# Tuning a nanobody against a DNA-formamidopyrimidine glycosylase family protein

Target, a DNA-formamidopyrimidine glycosylase family protein from Chitinophagaceae (possibly a single domain): MPEGPSIIILKELLLPFKNRKVMAASGYAKIDIKNLLNKKITDIKSWGKHTLICFNGFTIRIHLMMFGSYRINEEKEKANPTLRLEFSKGERINFYTCAVKILEEPLDDI

Starting nanobody: QVQLVESGGGLVQAGGSLRLSCAASGFTFSIVIMYWYRQAPGKEREWVAAINTGDGETRYADSVKGRFTISRDNAKNTVYLQMNSLKPEDTAVYYCNVAALDDDNDIVEYWGQGTQVTVSA

A model of the two together, with the target as the first chain:
Amino acid sequence: MPEGPSIIILKELLLPFKNRKVMAASGYAKIDIKNLLNKKITDIKSWGKHTLICFNGFTIRIHLMMFGSYRINEEKEKANPTLRLEFSKGERINFYTCAVKILEEPLDDI
Amino acid sequence: QVQLVESGGGLVQAGGSLRLSCAASGFTFSIVIMYWYRQAPGKEREWVAAINTGDGETRYADSVKGRFTISRDNAKNTVYLQMNSLKPEDTAVYYCNVAALDDDNDIVEYWGQGTQVTVSA
Repeated sequence: MPEGPSIIILKELLLPFKNRKVMAASGYAKIDIKNLLNKKITDIKSWGKHTLICFNGFTIRIHLMMFGSYRINEEKEKANPTLRLEFSKGERINFYTCAVKILEEPLDDI
Repeated sequence: QVQLVESGGGLVQAGGSLRLSCAASGFTFSIVIMYWYRQAPGKEREWVAAINTGDGETRYADSVKGRFTISRDNAKNTVYLQMNSLKPEDTAVYYCNVAALDDDNDIVEYWGQGTQVTVSA
């Protein structure tokens, strides 16, 4: 399966969100989105073709696939996010056309 | 159960055209990425084209750009590959593929059986 945008650039763009608390979450990903509320991002990592948004006790694993994209502090026209995370001061991360999974095991056990 | 069934392959002279079809079932067709791959004798399988069935966005391998067009019909759960200006180098078994999410949100790929395309000089 071919890969889309660079994973290294996404990790770098997400690093400013380390230690930020999720104030709202939405999107069509089939995960328990409300469990993300009021949780603080503890780290941003990459693993293979995945981007990891780490929290205490769980991690959001994101794979962009062929058509995946993201917008930071802006929205893609006429698109419903796979996952949208909102933070204080109107900041947000929007993921489009991504595979999203919650990992509930410690990352050092991968 | 996911099923992908390709059809439309055959023999054609160089410069000719063929249209391949991939009928899909067993998953929600309108929210996936569908792919065409091909495998020539003695070569590894290579990606040809992809379509996001949700918004219709497409991507192509450089070797087929401008000659091949991928499209979908969400009402028929079907993806097409229109192949124009065919060359002997396009001779291969063409496979339909879908990348879908399983119940654990892991990416799982499913493959059709393939359809033979043969382009004679």

The site centred on a hydrophobic target loop containing M65, M66 and F67, covered by binder residues I33, W47, A50, N52, E57 and R59. The binder's CDR3 reached the target's strands, where D106 formed salt bridges with target R61 and K101, and I107 lay against target H63, M65 and A99. Residues are numbered sequentially along each chain, not by an antibody scheme.

Each mutant was made from, and compared with, the parent sequence, meaning the best design up to that point. All structures and effects on binding came from computation, not experiment.

## 1. A50G+N52Y+L101G+I107V

The mutant A50G+N52Y+L101G+I107V was predicted to be severely damaging, and no reliable complex could be modelled. In the parent, binder A50 and N52 had rested on target F67, I107 had met target H63, M65 and A99, and L101 had grazed target A99. Three changes removed nonpolar carbon while the fourth added a bulky ring, so packing may have suffered in several places.

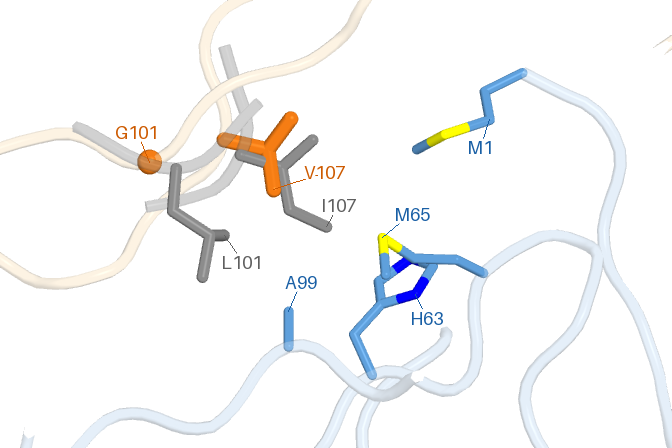
Binder I107V and L101G laid onto the parent's pose, with old side chains gray, new ones orange, and target M1, H63, M65 and A99 blue. These views use one predicted model apiece and draw its polar contacts as dashes; the text counts only contacts that most of the models share.

## 2. I51T+N52F+L101F+D104G

Heavy damage was also predicted for I51T+N52F+L101F+D104G. Phenylalanines replaced binder N52, beside target F67, and L101, near target A99. Glycine replaced D104, whose backbone had hydrogen-bonded to target K101. Crowding or a looser CDR3 could have been responsible, but the mutant's placement was too uncertain to tell.

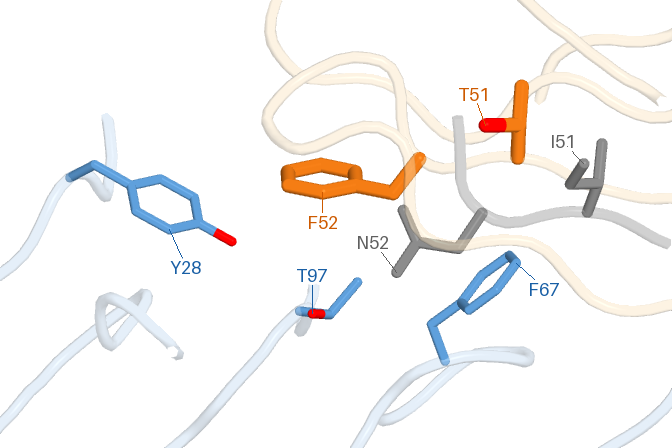
Binder N52F and I51T with target Y28, F67 and T97.

## 3. N105G

On its own, N105G was predicted to be strongly damaging. Binder N105 had hydrogen-bonded to the backbone of target K30 and leaned on target K101, and the mutant had no dependable binding mode. Glycine both removes a side chain and frees the backbone, which this particular version of CDR3 may have had too little other support to accommodate.

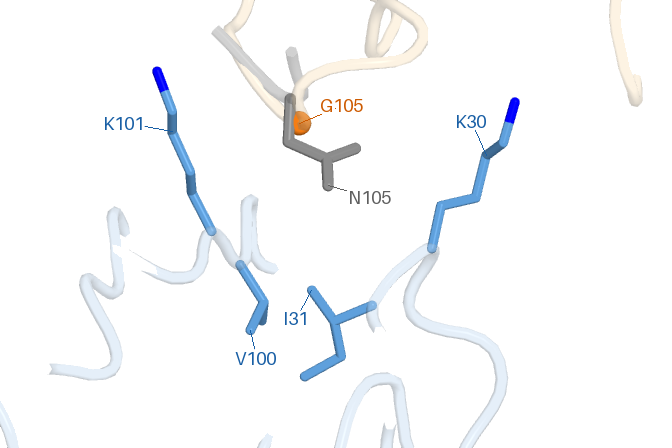
Binder N105G with target K30, I31, V100 and K101.

## 4. I51W+N52Y+E57L+N105Y

The combination I51W+N52Y+E57L+N105Y was predicted to be highly damaging and gave no convincing complex. Three changes fell in CDR2, where binder N52 and E57 had contacted target F67 and I51 had skimmed it. The fourth replaced the asparagine beside target K30 and K101. The three new aromatic side chains may have been too large, although no single change could be blamed.

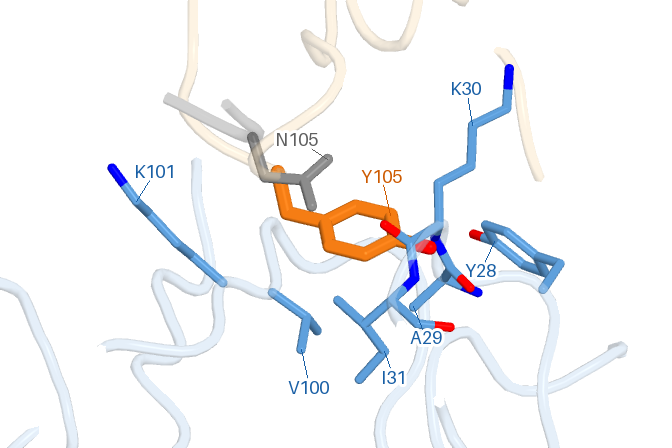
Binder N105Y laid onto the parent's pose, near target Y28, K30, I31 and K101.

## 5. A100G

A100G was predicted to be damaging, though less so than the preceding mutants. Binder A100, in CDR3, had made no stable contact with the target, so contacts did not explain why the mutant could not be placed reliably. Its methyl group may have helped to restrict the loop's shape.

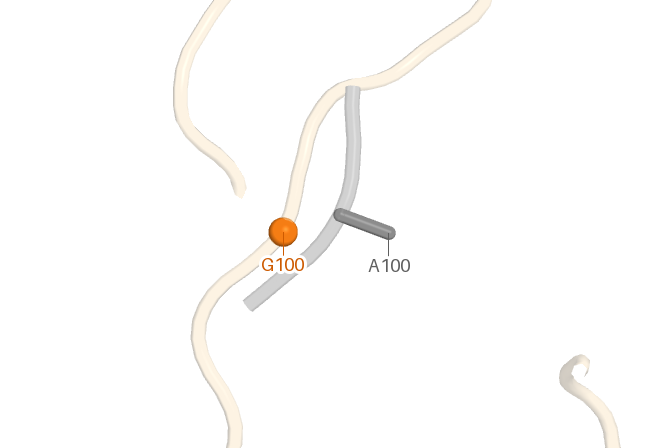
Binder A100G, with no target residue close enough to draw.

## 6. V32I+T53V+N105E+I107P

The prediction for V32I+T53V+N105E+I107P was one of severe damage, with no trustworthy pose. Binder V32 and T53 had lacked steady target contacts, whereas N105 and I107 had both engaged the site. Proline constrains the backbone and might have disturbed packing on target H63, M65 and A99, but its effect was not separated from the others.

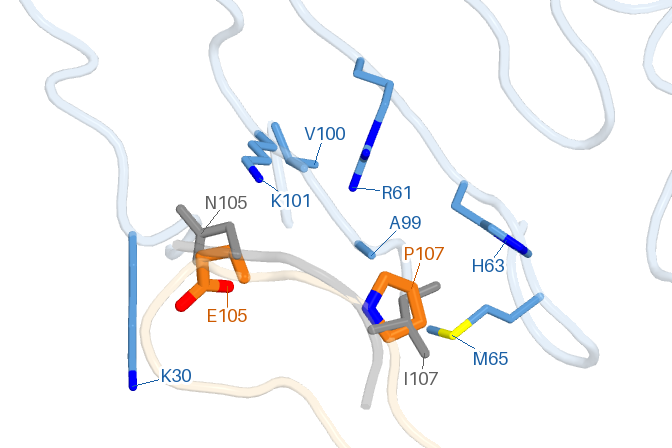
Binder I107P and N105E with target K30, R61, H63, M65, A99 and K101.

## 7. N52D+L101E+D106T+E109D

Together, N52D+L101E+D106T+E109D were predicted to be very damaging, leaving the binder's position unresolved. D106T removed the carboxylate that had paired with target R61 and K101. N52D and L101E put charges near the nonpolar target F67 and A99, where shedding water would probably be costly. Binder E109 had only brushed target M1.

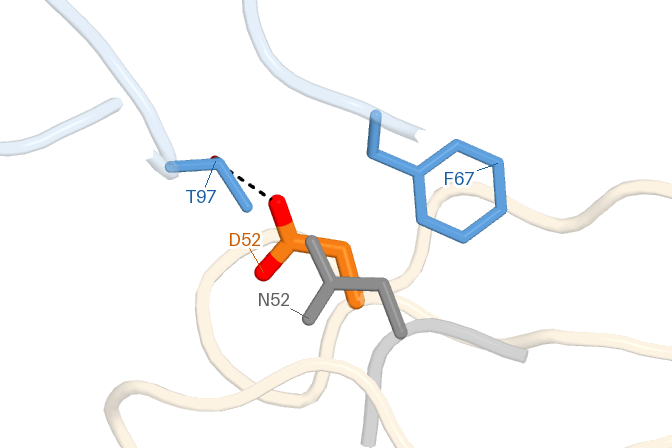
Binder N52D with target F67 and T97.

## 8. S30T+L101V+D104N+N105G

The mutant S30T+L101V+D104N+N105G was predicted to be advantageous and became the parent sequence. Where binder L101 had hardly reached target A99, V101 packed against both M65 and A99. Binder N104 and G105 gave up their predecessors' hydrogen bonds and kept only light contacts, while T30 had no steady partner. Elsewhere, binder I31 gained contact with target Y28, I33 met target T97, and N52 hydrogen-bonded to that same threonine.

The loops appeared to have traded polar contacts for better nonpolar packing, although no change could be credited individually. N105G, damaging alone, was carried forward here, showing how a change's predicted effect can depend on what accompanies it.

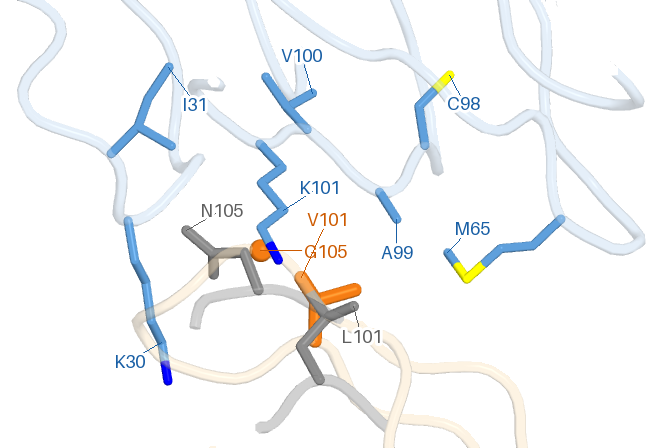
Binder N105G and L101V with target K30, M65, A99 and K101.

## 9. D55A

The single change D55A was predicted to be severely damaging. In the new parent, D55 of CDR2 had formed a salt bridge with target K76. Alanine made no lasting contact, and the hydrogen bond from binder N52 to target T97 also disappeared. The charge pair may have helped to position CDR2.

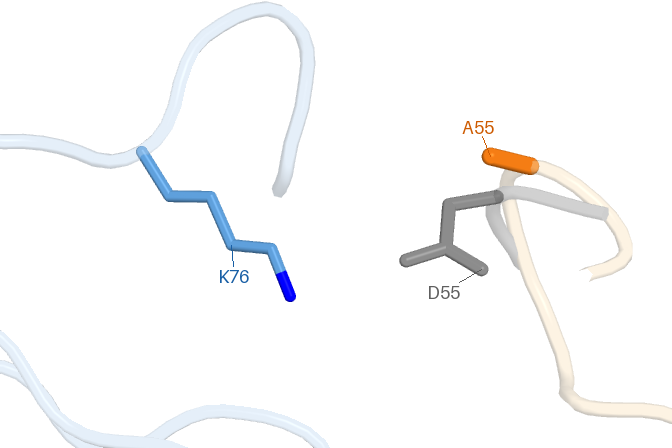
Binder D55A with target K76.

## 10. T53V

An advantage was predicted for T53V, which was added to the parent sequence. Neither side chain at this CDR2 position contacted the target steadily, so the benefit was presumably indirect: valine swaps threonine's hydroxyl for a methyl and may have altered how the loops settled. Binder T30 now rested on target K30, and binder I31 extended its packing to target M65 and T97.

In exchange, binder I33 lost its contact with target T97, N52 its hydrogen bond to that residue, and D103 its salt bridge with target K30. The N52 bond was thus apparently dispensable, and an unlikely sole explanation for the effect of D55A.

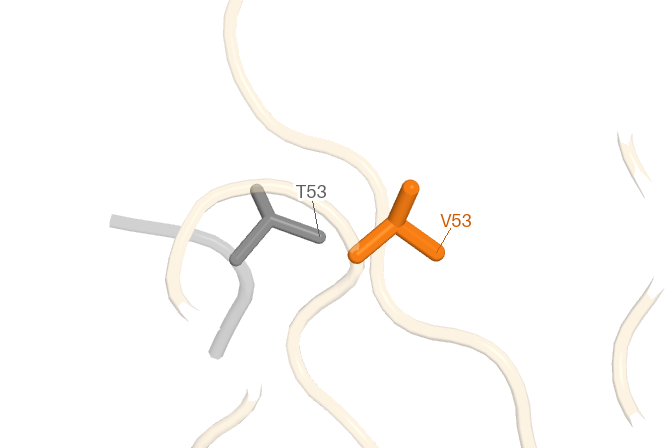
Binder T53V, with no target residue near enough to show.

## 11. I51M+R59D+N104E+G105M

I51M+R59D+N104E+G105M was predicted to be strongly damaging, and no credible complex emerged. Binder R59 had lain across target M66 and F67 and hydrogen-bonded to the M66 backbone, roles that a short, negative aspartate would be unlikely to fill. The other three positions had touched the target only lightly, but their changes could also have contributed.

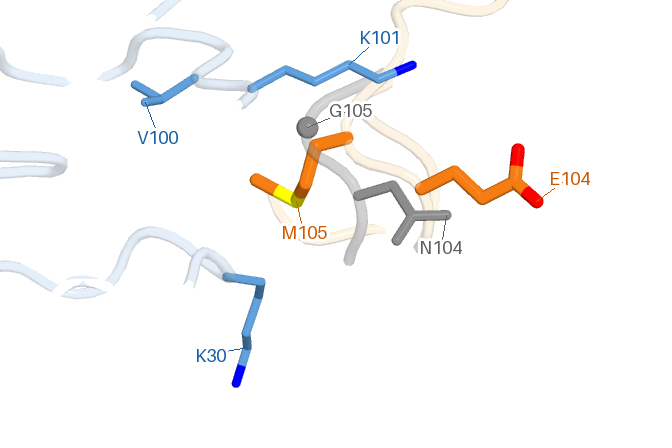
Binder G105M and N104E with target K30, V100 and K101.

## 12. I31R+I33G+A50E+E109Y

Severe damage was predicted for I31R+I33G+A50E+E109Y, again without a reliable pose. Binder I31 had nestled among target Y28, M65, T97 and C98, while I33 and A50 had covered the target's M65–F67 loop and E109 had grazed target M1. Charging two nonpolar positions and stripping a third plausibly broke up the hydrophobic centre of the interface.

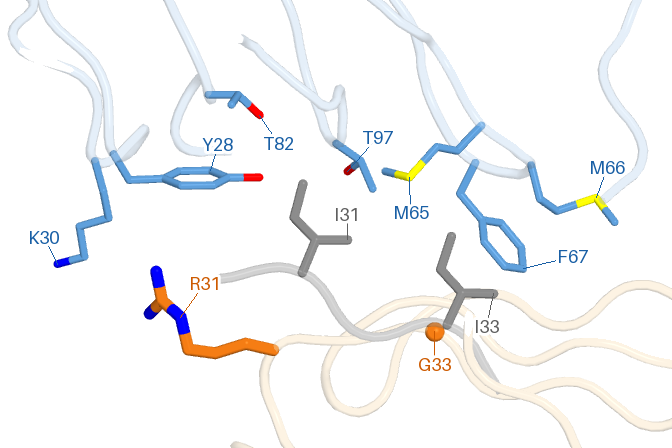
Binder I31R and I33G laid onto the parent's pose, near target Y28, M65, F67 and T97.

## 13. G105R

G105R was predicted to be highly damaging. Unlike the lightly touching glycine, arginine hydrogen-bonded to the backbone of target K30 and packed against target K30 and K101. Binder N104 also gained a backbone hydrogen bond to target K101, and I33 reached target M66. However, binder I31 lost its packing on target Y28, as did D103 on target K30. Those losses, or a positive charge placed between two lysines, may have outweighed the new bonds.

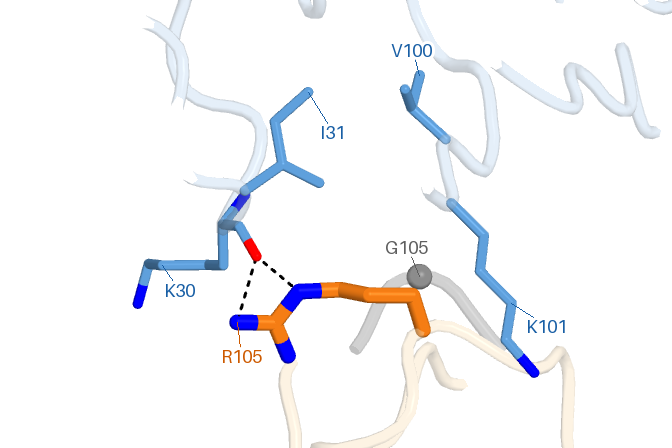
Binder G105R with target K30, I31, V100 and K101.

## 14. Y35K+I51F+A99P+G105F

The changes Y35K+I51F+A99P+G105F were predicted to be very damaging, and the binding mode became uncertain. Binder Y35 had contacted target M66, and binder A99 had contacted target M1. A charge beside methionine, a proline in CDR3 and large rings at two lightly contacting positions were all possible causes.

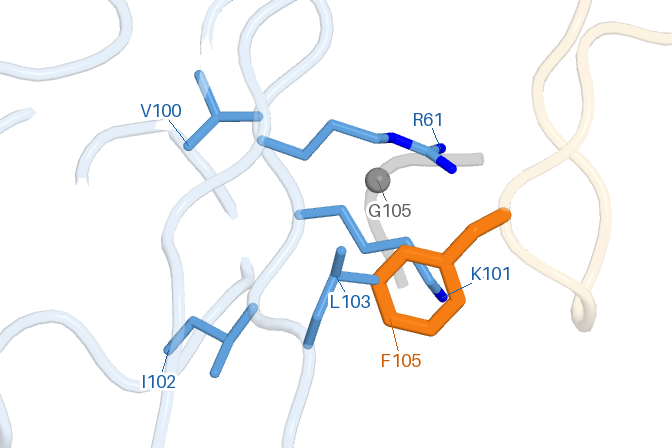
Binder G105F laid onto the parent's pose, near target R61, V100, K101, I102 and L103.

## 15. T58V+V101I+D103F+N104T

The mutant T58V+V101I+D103F+N104T was predicted to be damaging. Binder V58 still skimmed target F67, and I101 kept valine's contacts with target M65 and A99. F103 largely lost touch with target K30, while T104 gained hydrogen bonds to target K101.

Contacts also shifted in CDR1. Binder V32 and I33 picked up target M65 and M66, respectively, but T30 left target K30 and binder I31 left target Y28 and M65. That exchange may have been unfavourable overall.

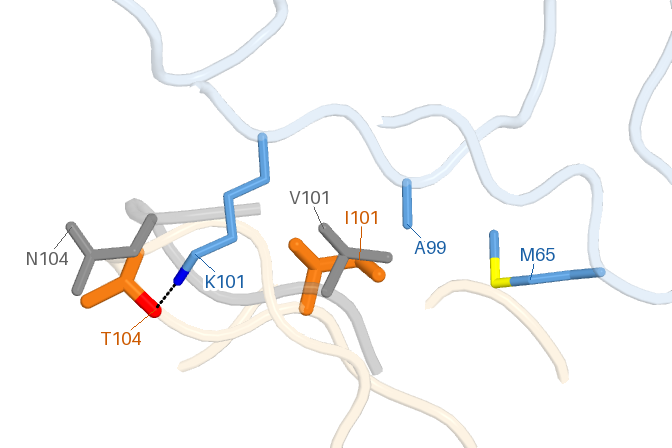
Binder V101I and N104T with target M65, A99 and K101.

## 16. V101I

Made alone, V101I was predicted to be severely damaging, more so than in the preceding combination. Isoleucine still met target M65 and A99, and binder I33 gained target M66. Yet the same CDR1 losses recurred: binder T30 parted from target K30, and binder I31 from target Y28 and M65. One extra carbon in CDR3 seemed enough to unseat the neighbouring loop.

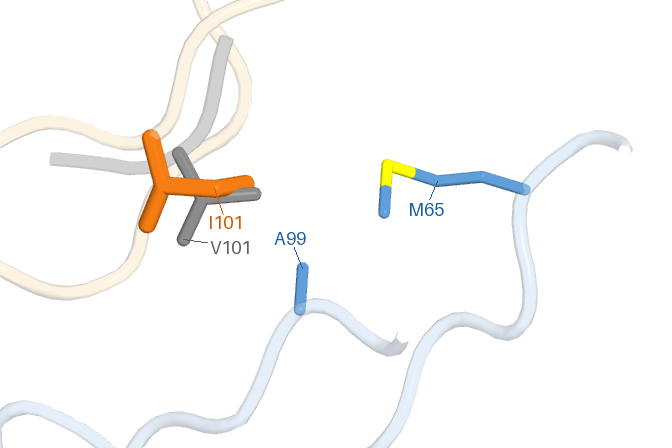
Binder V101I with target M65 and A99.

## The resulting design and what the target favours

The best design was mutant 10, carrying S30T+T53V+L101V+D104N+N105G: QVQLVESGGGLVQAGGSLRLSCAASGFTFTIVIMYWYRQAPGKEREWVAAINVGDGETRYADSVKGRFTISRDNAKNTVYLQMNSLKPEDTAVYYCNVAAVDDNGDIVEYWGQGTQVTVSA

It was predicted to hold a large advantage over the starting nanobody, and its interface was modelled with confidence.

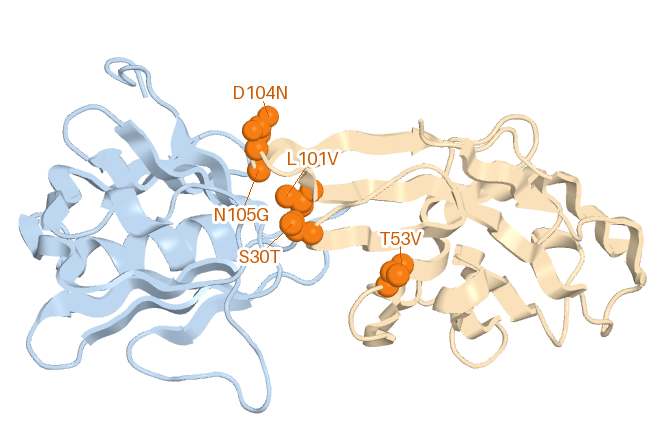
The whole final complex, with the target pale blue, the binder pale orange and the side chains that differ from the start as orange spheres.

The predictions favoured close, largely nonpolar coverage of target M65, M66 and F67, supplied by binder I33, Y35, W47 and the small A50, and supplemented by N52, E57 and the long, hydrogen-bonding R59. On the target's strands, the best design kept an acidic D106 against R61 and K101 and an aliphatic I107 against H63 and A99. None of these binder positions was changed alone, so their individual needs remained inferences.

Single changes gave firmer guidance. The predictions preferred valine to threonine at binder position 53, valine to isoleucine at 101, alanine to glycine at 100, and aspartate to alanine at 55, although the salt bridge to target K76 was not among the final design's main contacts. Glycine at 105 was favoured only alongside other changes. Packing of binder I31 on target Y28 also seemed important, since it appeared with one improvement and vanished in three damaging mutants.

The predictions argued against new charges on the hydrophobic patch, several bulky replacements at once, arginine at binder position 105, and extra hydrogen bonds gained at the expense of CDR1 packing.